Tuning a nanobody against an actinomycete acyl carrier protein

The most distinctive residue at this site is a conserved serine, the one on which an acyl carrier protein normally bears its phosphopantetheine arm. The target here was an acyl carrier protein from Actinomycetes, and the binder was a nanobody (VHH). Nothing was measured, since every structure and outcome below was computed.

Target sequence: MTQVMSNRMNELREVVAEVLEVEPEEITETSHFVDDHDADSLRAIEILARLEKMYKIEIPQTELPKMENLRAVHDVVKQYAGWQD

Starting nanobody: EVQVVESGGGLVQPGGSLRLSCAASGFSSSFYIQLMAWYRQAPGNQHERVAIIDERGRALYRDSVKGRFTISRDNAKNTGYLQMNSLKSEDTAVYYCATFLIPSGDWSELYEYWGQGTQVTVSS

Structure prediction before any mutation:
């Protein structure tokens, strides 16, 4: 039994992969966007803007430094979208 | 036809200032500019993103320009600006404006348009 896939995590993976111009399967929950995927660190704003529109939420700019990998992105979106497990 | 035009480049001494402008036009009111970014390319180097700003005014900067450069935008005029202070010789490059357009109500596609570039030269 594995926790590799959830509907929410897969949605986030697809958005991040599109912004970073990589294949979704290259992105793990903990792979670092800058260090592991050669992302420009300024891509965080693109990811944020896409997610705000997708989930109809507003995420404070202070959260940008946390959005270094997929798990961190998930945790931020969960907080502001009010997701329940 | 979407056009992106940079202006404001020139020759300046170290420690000087320049203000670049980026005007975008040629798209219908059913589109808006979600993001504006400034890139630069020195001879022999790849493009590097210098600063980016979204429609809400949130901005990020490359570490080497923080505190010296300020990106801003005027959404009513579809124009962006890069104020460059305390210029150094390593800032010498062609500066490009990239605009990222999105249809109103349809955020799934982002259309990228680049200008032709404006030369900034910092020399003593």

Numbering runs sequentially along each chain and follows no antibody scheme, which makes that serine target S41. Each mutant was built on and compared with the best design so far, called the incumbent. The first incumbent, the starting nanobody, could not be placed on the target with confidence.

The first swap was L110N in CDR3, and predicted affinity increased. The nanobody now settled into a pose, with N110 just grazing target R50. So light a contact hardly explains the gain, and losing the leucine may have mattered as much as adding the amide. This mutant became the incumbent.

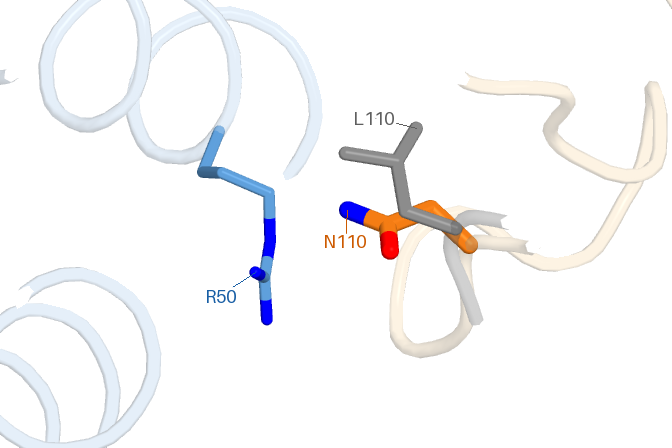
L110N is shown near target R50, with the old side chain gray, the new one orange and target residues blue. Only one of the repeated predictions is pictured each time, with dashes for its possible hydrogen bonds; the description keeps to bonds found in a majority of the models.

R56Y+R58Y+S108Y, two swaps in CDR2 and one in CDR3, was predicted to be strongly deleterious. In the incumbent, R56 formed salt bridges with target E52 and E58. Binder R58 also paired with target E52, lay against L48 and Q61, and hydrogen bonded to the I59 backbone, while binder S108 had no lasting contact. The mutant had no reliable pose, probably because tyrosines supply no positive charge to this acidic patch, although the three swaps were not separated.

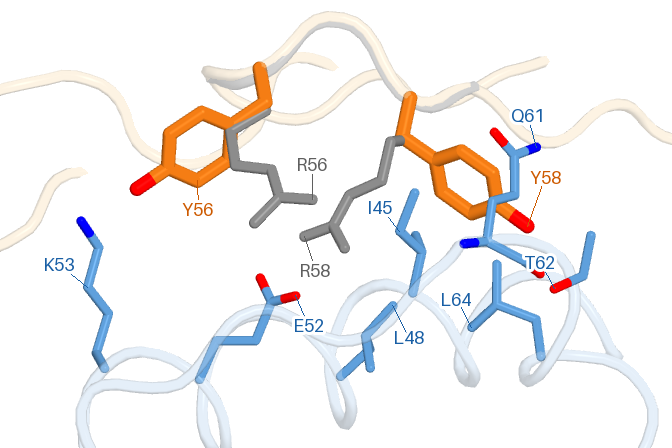
R56Y and R58Y are overlaid on the incumbent's pose near target L48, E52 and Q61.

With W107E in CDR3, predicted binding improved. The tryptophan had rested on target K53 and M54, whereas the glutamate only brushed K53. A plausible reading is that an acid suited this lysine-bearing end of the target helix better than a bulky ring did. The swap was carried forward.

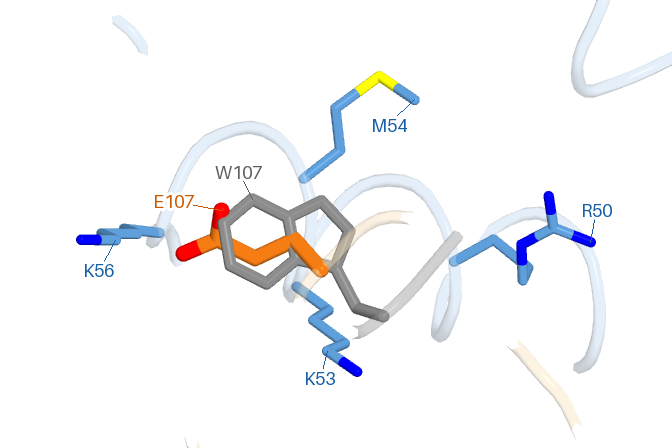
W107E is shown with target R50, K53, M54 and K56.

R56K in CDR2 reduced predicted binding and was set aside. The lysine kept the salt bridge to target E52 but lost both the bridge and the packing with E58. Binder D54 no longer sat close to the like charge of target E52, but this did not compensate. Arginine's broad guanidinium group can span two carboxylates more readily than lysine's amine, which may have counted in this background.

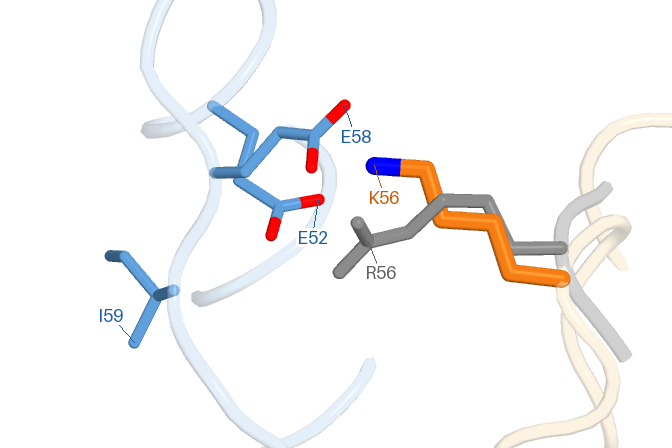
R56K appears beside target E52, E58 and I59.

Predicted affinity decreased sharply with R58G in CDR2. Glycine removed the side chain that had reached target L48, E52, I59 and Q61, and the complex could no longer be modelled with confidence. As a single swap, this pointed to binder R58 as an anchor, though extra loop flexibility may have contributed.

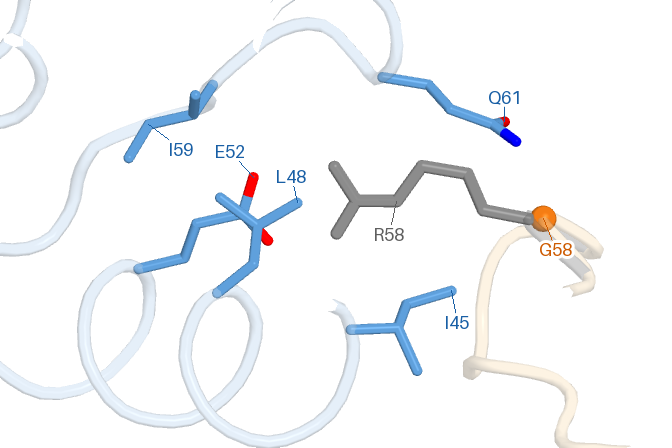
R58G is overlaid on the incumbent's pose near target L48, E52, I59 and Q61.

Q34L in CDR1 was predicted to be neutral. The glutamine had touched target A49 and hydrogen bonded to its backbone, while the leucine gave up that bond and spread across A49, R50 and K53. Target K53 also gained packing from binder Y32 and a salt bridge from E55, but lost binder I102. The gains and losses apparently cancelled, and the incumbent stayed.

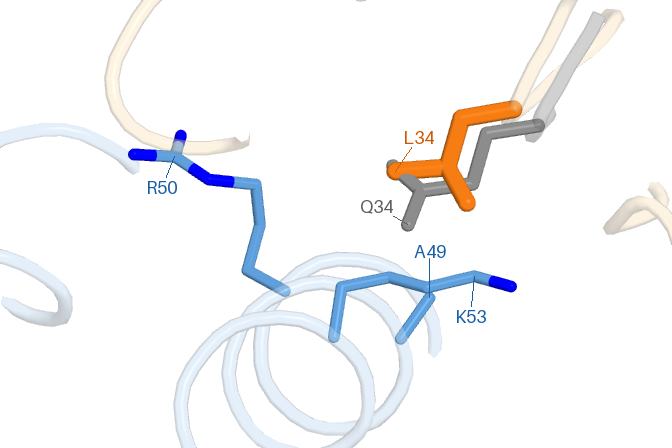
Q34L is shown facing target A49, R50 and K53.

F100N in CDR3 left predicted binding essentially unchanged and was not kept. The phenylalanine had only skimmed target E46, and the asparagine made no consistent contact, while binder I52 picked up packing on E46. The ring seemed to contribute little.

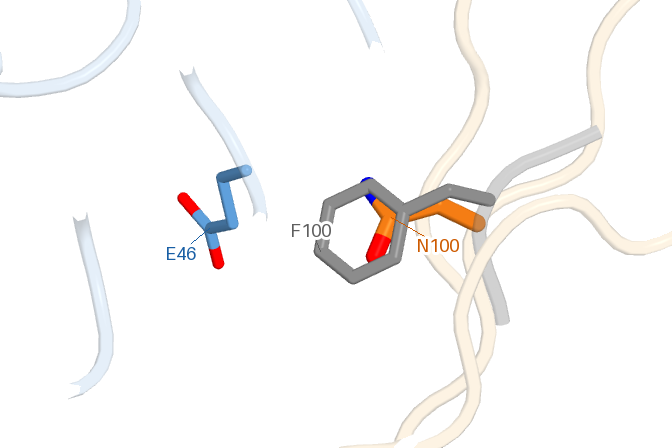
F100N is shown with target E46.

For Q34L+E55Y, spanning CDR1 and CDR2, predicted affinity held about level. Binder L34 traded the backbone hydrogen bond for packing across target A49 and R50. Where binder E55 had lacked a steady partner, Y55 lay on target A49 and K53 and hydrogen bonded to E52. Binder Y32 again replaced I102 against target K53. The added contacts brought no net advantage, so the incumbent remained.

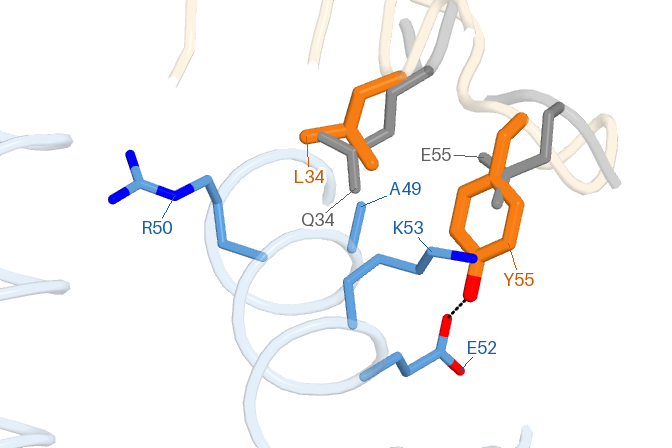
Q34L and E55Y appear with target A49, R50, E52 and K53.

Y32M+R56K+L60E, also in CDR1 and CDR2, lowered predicted affinity. Binder M32 grazed target K53 as the tyrosine had, and binder K56 reached target E52 but not E58. Binder L60 had covered target L42 and I45, whereas E60 lay against S41 and I45 and hydrogen bonded to Q61. Binder Y61 gained a backbone hydrogen bond to target S41, and binder Q34 lost its packing on A49. R56K had already been unfavorable alone in this background, so the other two swaps could not be judged.

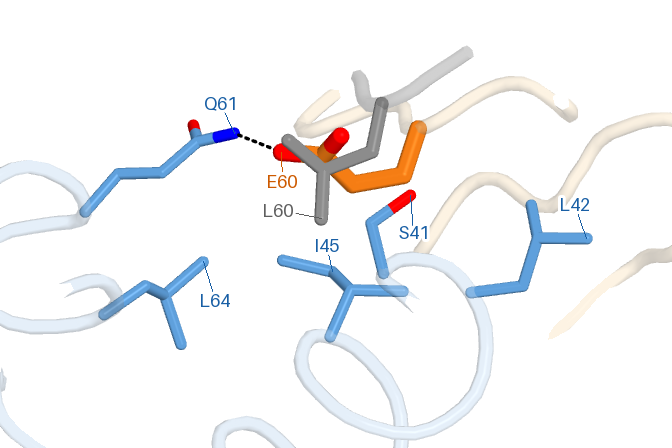
L60E is shown among target S41, L42, I45 and Q61.

The pair Q34L+R56K was predicted to be beneficial and became the incumbent. Binder L34 covered target A49, R50 and K53, and binder K56 retained only the bridge to target E52. Elsewhere, binder Y32 and E55 engaged target K53, and R58 gained packing on target I45. Separately these swaps had been neutral and deleterious in the predictions, so their effects were not additive. Perhaps releasing target E58 let the loops settle in a way that suited the leucine.

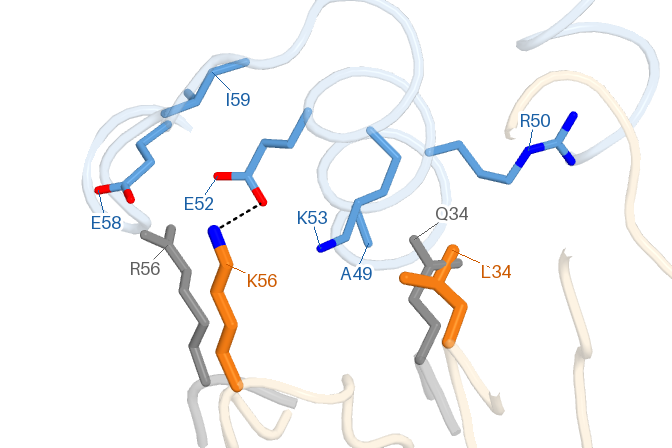
Q34L and R56K are shown with target A49, R50, E52, K53 and E58.

L60Y in CDR2 reduced predicted binding. The tyrosine kept target I45 and gained packing and a hydrogen bond with Q61, but let go of L42. Binder R58 lost its contacts with target I45 and the I59 backbone, and binder Y32 came off K53. The larger ring probably disturbed its neighbors by more than its new bond repaid.

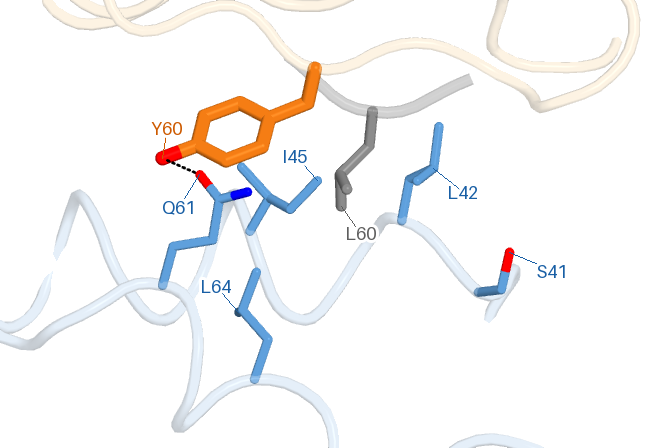
L60Y appears with target S41, L42, I45 and Q61.

L35K+I52V, in CDR1 and CDR2, caused a large drop in predicted affinity. Binder L35 had leaned on target E46, and I52 on the hydrophobic pair L42 and I45. No dependable pose remained. A lysine near a glutamate can look attractive, but burying a charge is costly and valine offers less packing surface than isoleucine, so either swap could have been responsible.

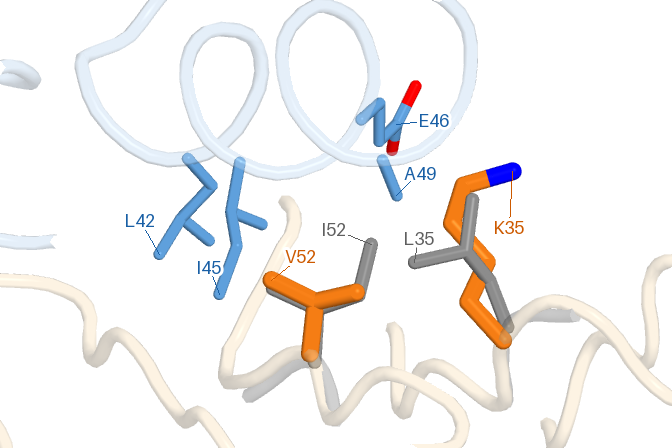
L35K and I52V are shown with target L42, I45, E46 and A49.

D54N in CDR2 was predicted to be highly deleterious. The aspartate had sat near the like charge of target E52, so a neutral amide might have been expected to help, yet the nanobody lost its defined placement. The interface contacts do not explain this. One possibility is that D54 helped organize its own loop, including the nearby basic side chains.

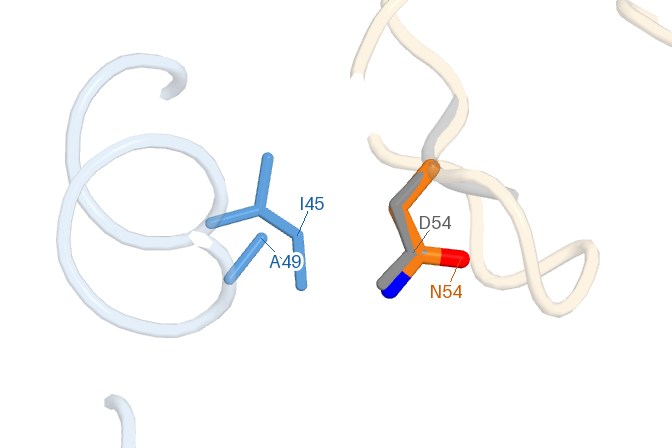
D54N is overlaid on the incumbent's pose near target I45 and A49.

With E55Y+L60E+S104R, in CDR2 and CDR3, predicted affinity decreased. At binder position 55, a salt bridge to target K53 gave way to packing on A49 and K53 and a hydrogen bond to E52. Binder E60 kept target L42 and I45 and added packing and a hydrogen bond with S41, while position 104 found no stable partner before or after. Binder R58 shifted from target I45 to L48, D54 met target I45, and N110 bonded to target R50. These mostly favorable-looking contacts do not account for the decline.

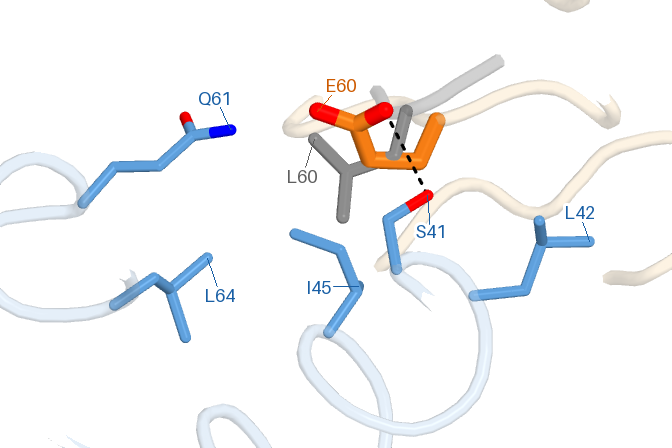
L60E is drawn beside target S41, L42, I45 and Q61.

L60E+F100T+P103Q, again in CDR2 and CDR3, greatly reduced predicted binding. Of the original residues, only L60 had substantial contacts, with target L42 and I45, and the mutant gave no trustworthy pose to compare. Replacing the proline may have loosened CDR3, but that swap was never tested alone.

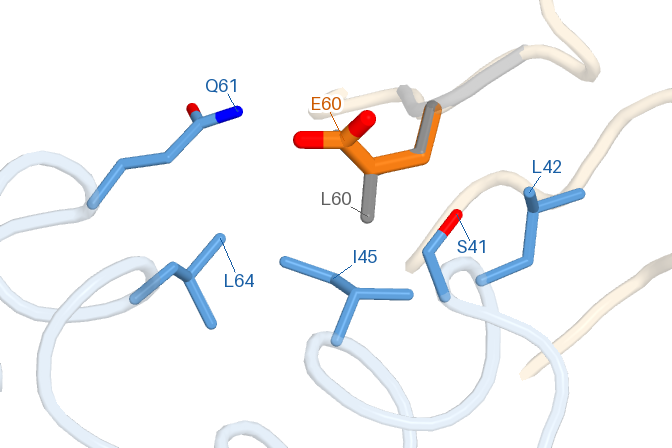
L60E is overlaid on the incumbent's pose near target S41, L42 and I45.

E55Y+A59S+L60E, all in CDR2, increased predicted affinity, and all three swaps were carried forward. Binder Y55 exchanged the glutamate's salt bridge for packing on target A49 and K53 and a hydrogen bond to E52. Binder E60 bonded to target S41 while still lying along L42 and I45, and S59 lost the alanine's faint touch on target Q61. Binder D54 settled onto target I45 and A49, and R58 moved from I45 to L48. The contacts resembled those of E55Y+L60E+S104R, suggesting an indirect benefit from S59, a penalty from R104, or both.

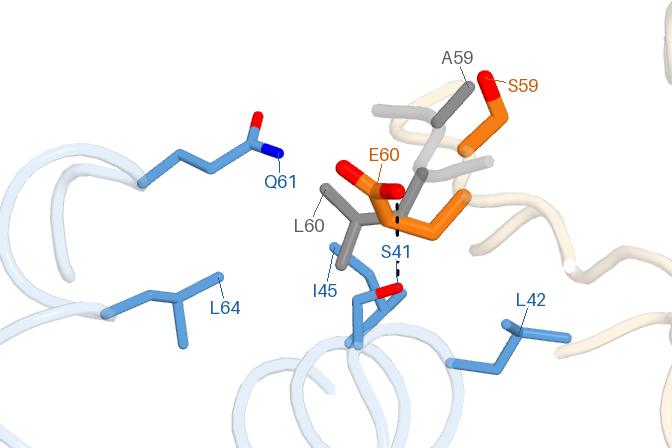
A59S and L60E are shown with target S41, L42, I45 and Q61.

Predicted affinity fell steeply with L34K+E60D, in CDR1 and CDR2. The lysine replaced a leucine lying on target A49, R50 and K53, where another positive charge would likely be repelled. The aspartate, one methylene shorter than glutamate, may have been unable to reach target S41 while covering L42 and I45. With no convincing pose and no single swaps, the two explanations could not be separated.

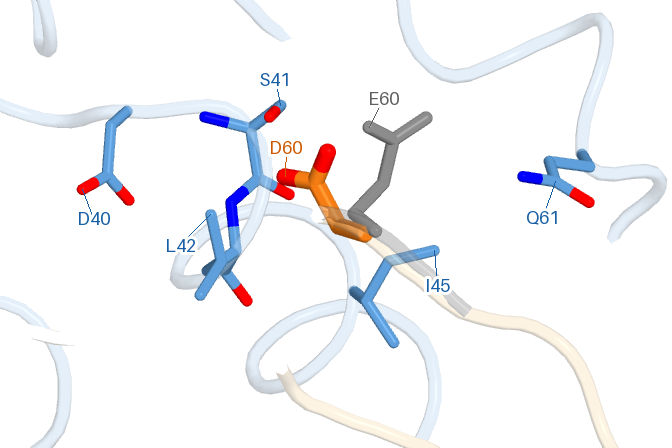
E60D is overlaid on the incumbent's pose near target D40, S41, L42 and I45.

I52F+Y55D in CDR2 was predicted to be severely deleterious, leaving the binding pose uncertain. Phenylalanine may have been too bulky where binder I52 met target L42 and I45. Aspartate removed the ring that had covered target A49 and K53 and would have put an acid near E52, although earlier incumbents had tolerated glutamate there. Neither swap could be singled out.

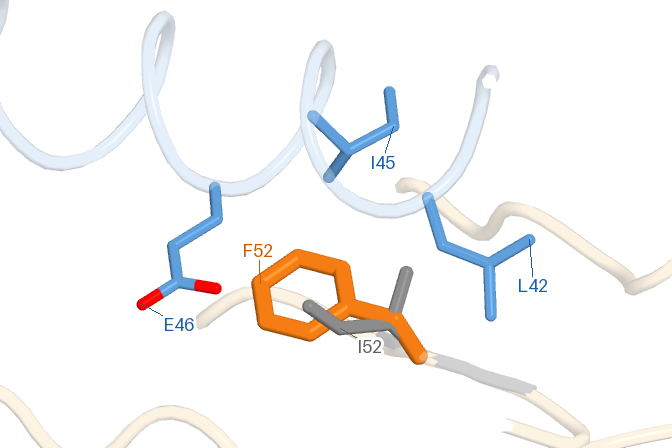
I52F is overlaid on the incumbent's pose near target L42, I45 and E46.

Y32M+F100T, in CDR1 and CDR3, improved predicted binding and was kept. Binder Y32 had by then lost steady contact with the target, whereas M32 rested against K53, plausibly because a flexible nonpolar chain fits along a lysine's methylenes. Binder T100 gave up the slight touch on target E46, and N110 stopped packing against R50. The methionine made the visible new contact, but the credit belongs to the pair.

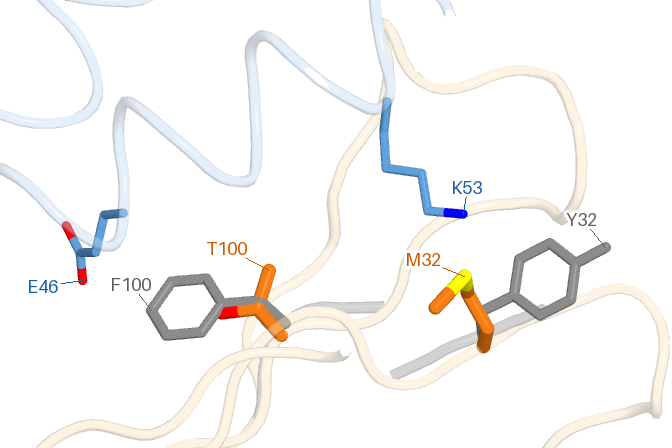
Y32M and F100T appear with target E46 and K53.

That mutant was the best design overall, with a confidently modelled interface and predicted binding far better than at the start. It carried Y32M+Q34L+E55Y+R56K+A59S+L60E+F100T+W107E+L110N.

Final nanobody: EVQVVESGGGLVQPGGSLRLSCAASGFSSSFMILLMAWYRQAPGNQHERVAIIDYKGRSEYRDSVKGRFTISRDNAKNTGYLQMNSLKSEDTAVYYCATTLIPSGDESENYEYWGQGTQVTVSS

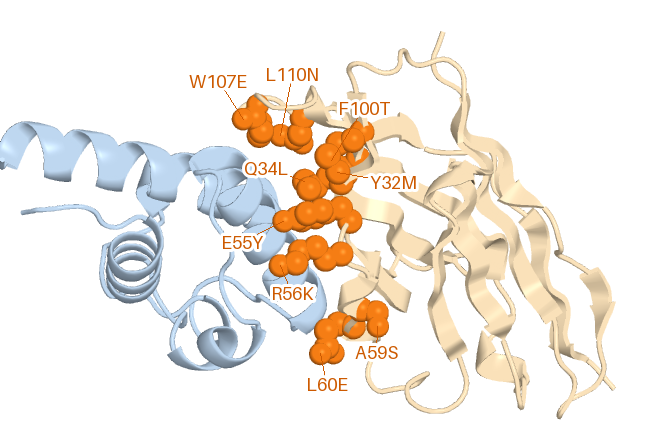
The whole final complex shows the target in pale blue and the binder in pale orange, with side chains that differ from the start as orange spheres.

Taken together, the predictions favored an interface carried mainly by CDR2. The acidic patch around target E52 called for positive side chains, above all binder R58, which also lay against target L48 and Q61. Binder position 56 supplied a second salt bridge, with lysine preferred to arginine only once L34 was present. Target L42 and I45 suited a medium-sized aliphatic residue, binder I52, and either leucine at position 60 or, alongside Y55 and S59, a glutamate that also reached target S41. Binder L35 on target E46 and the framework R49, bridged to target D40, completed that side, though R49 was never varied.

Around target A49, R50 and K53, the predictions favored packing from binder M32, L34, Y55 and I102, with binder E107 at the edge pairing with target K56. They argued against removing binder R58, changing D54 to asparagine or putting tyrosine at position 60. Less certainly, because the evidence came from combined swaps, they also disfavored lysine at binder positions 34 or 35, resizing I52, shortening E60 and replacing P103. Several retained swaps had first appeared in neutral or poorer mutants, so each preference is best read in the context of its neighbors.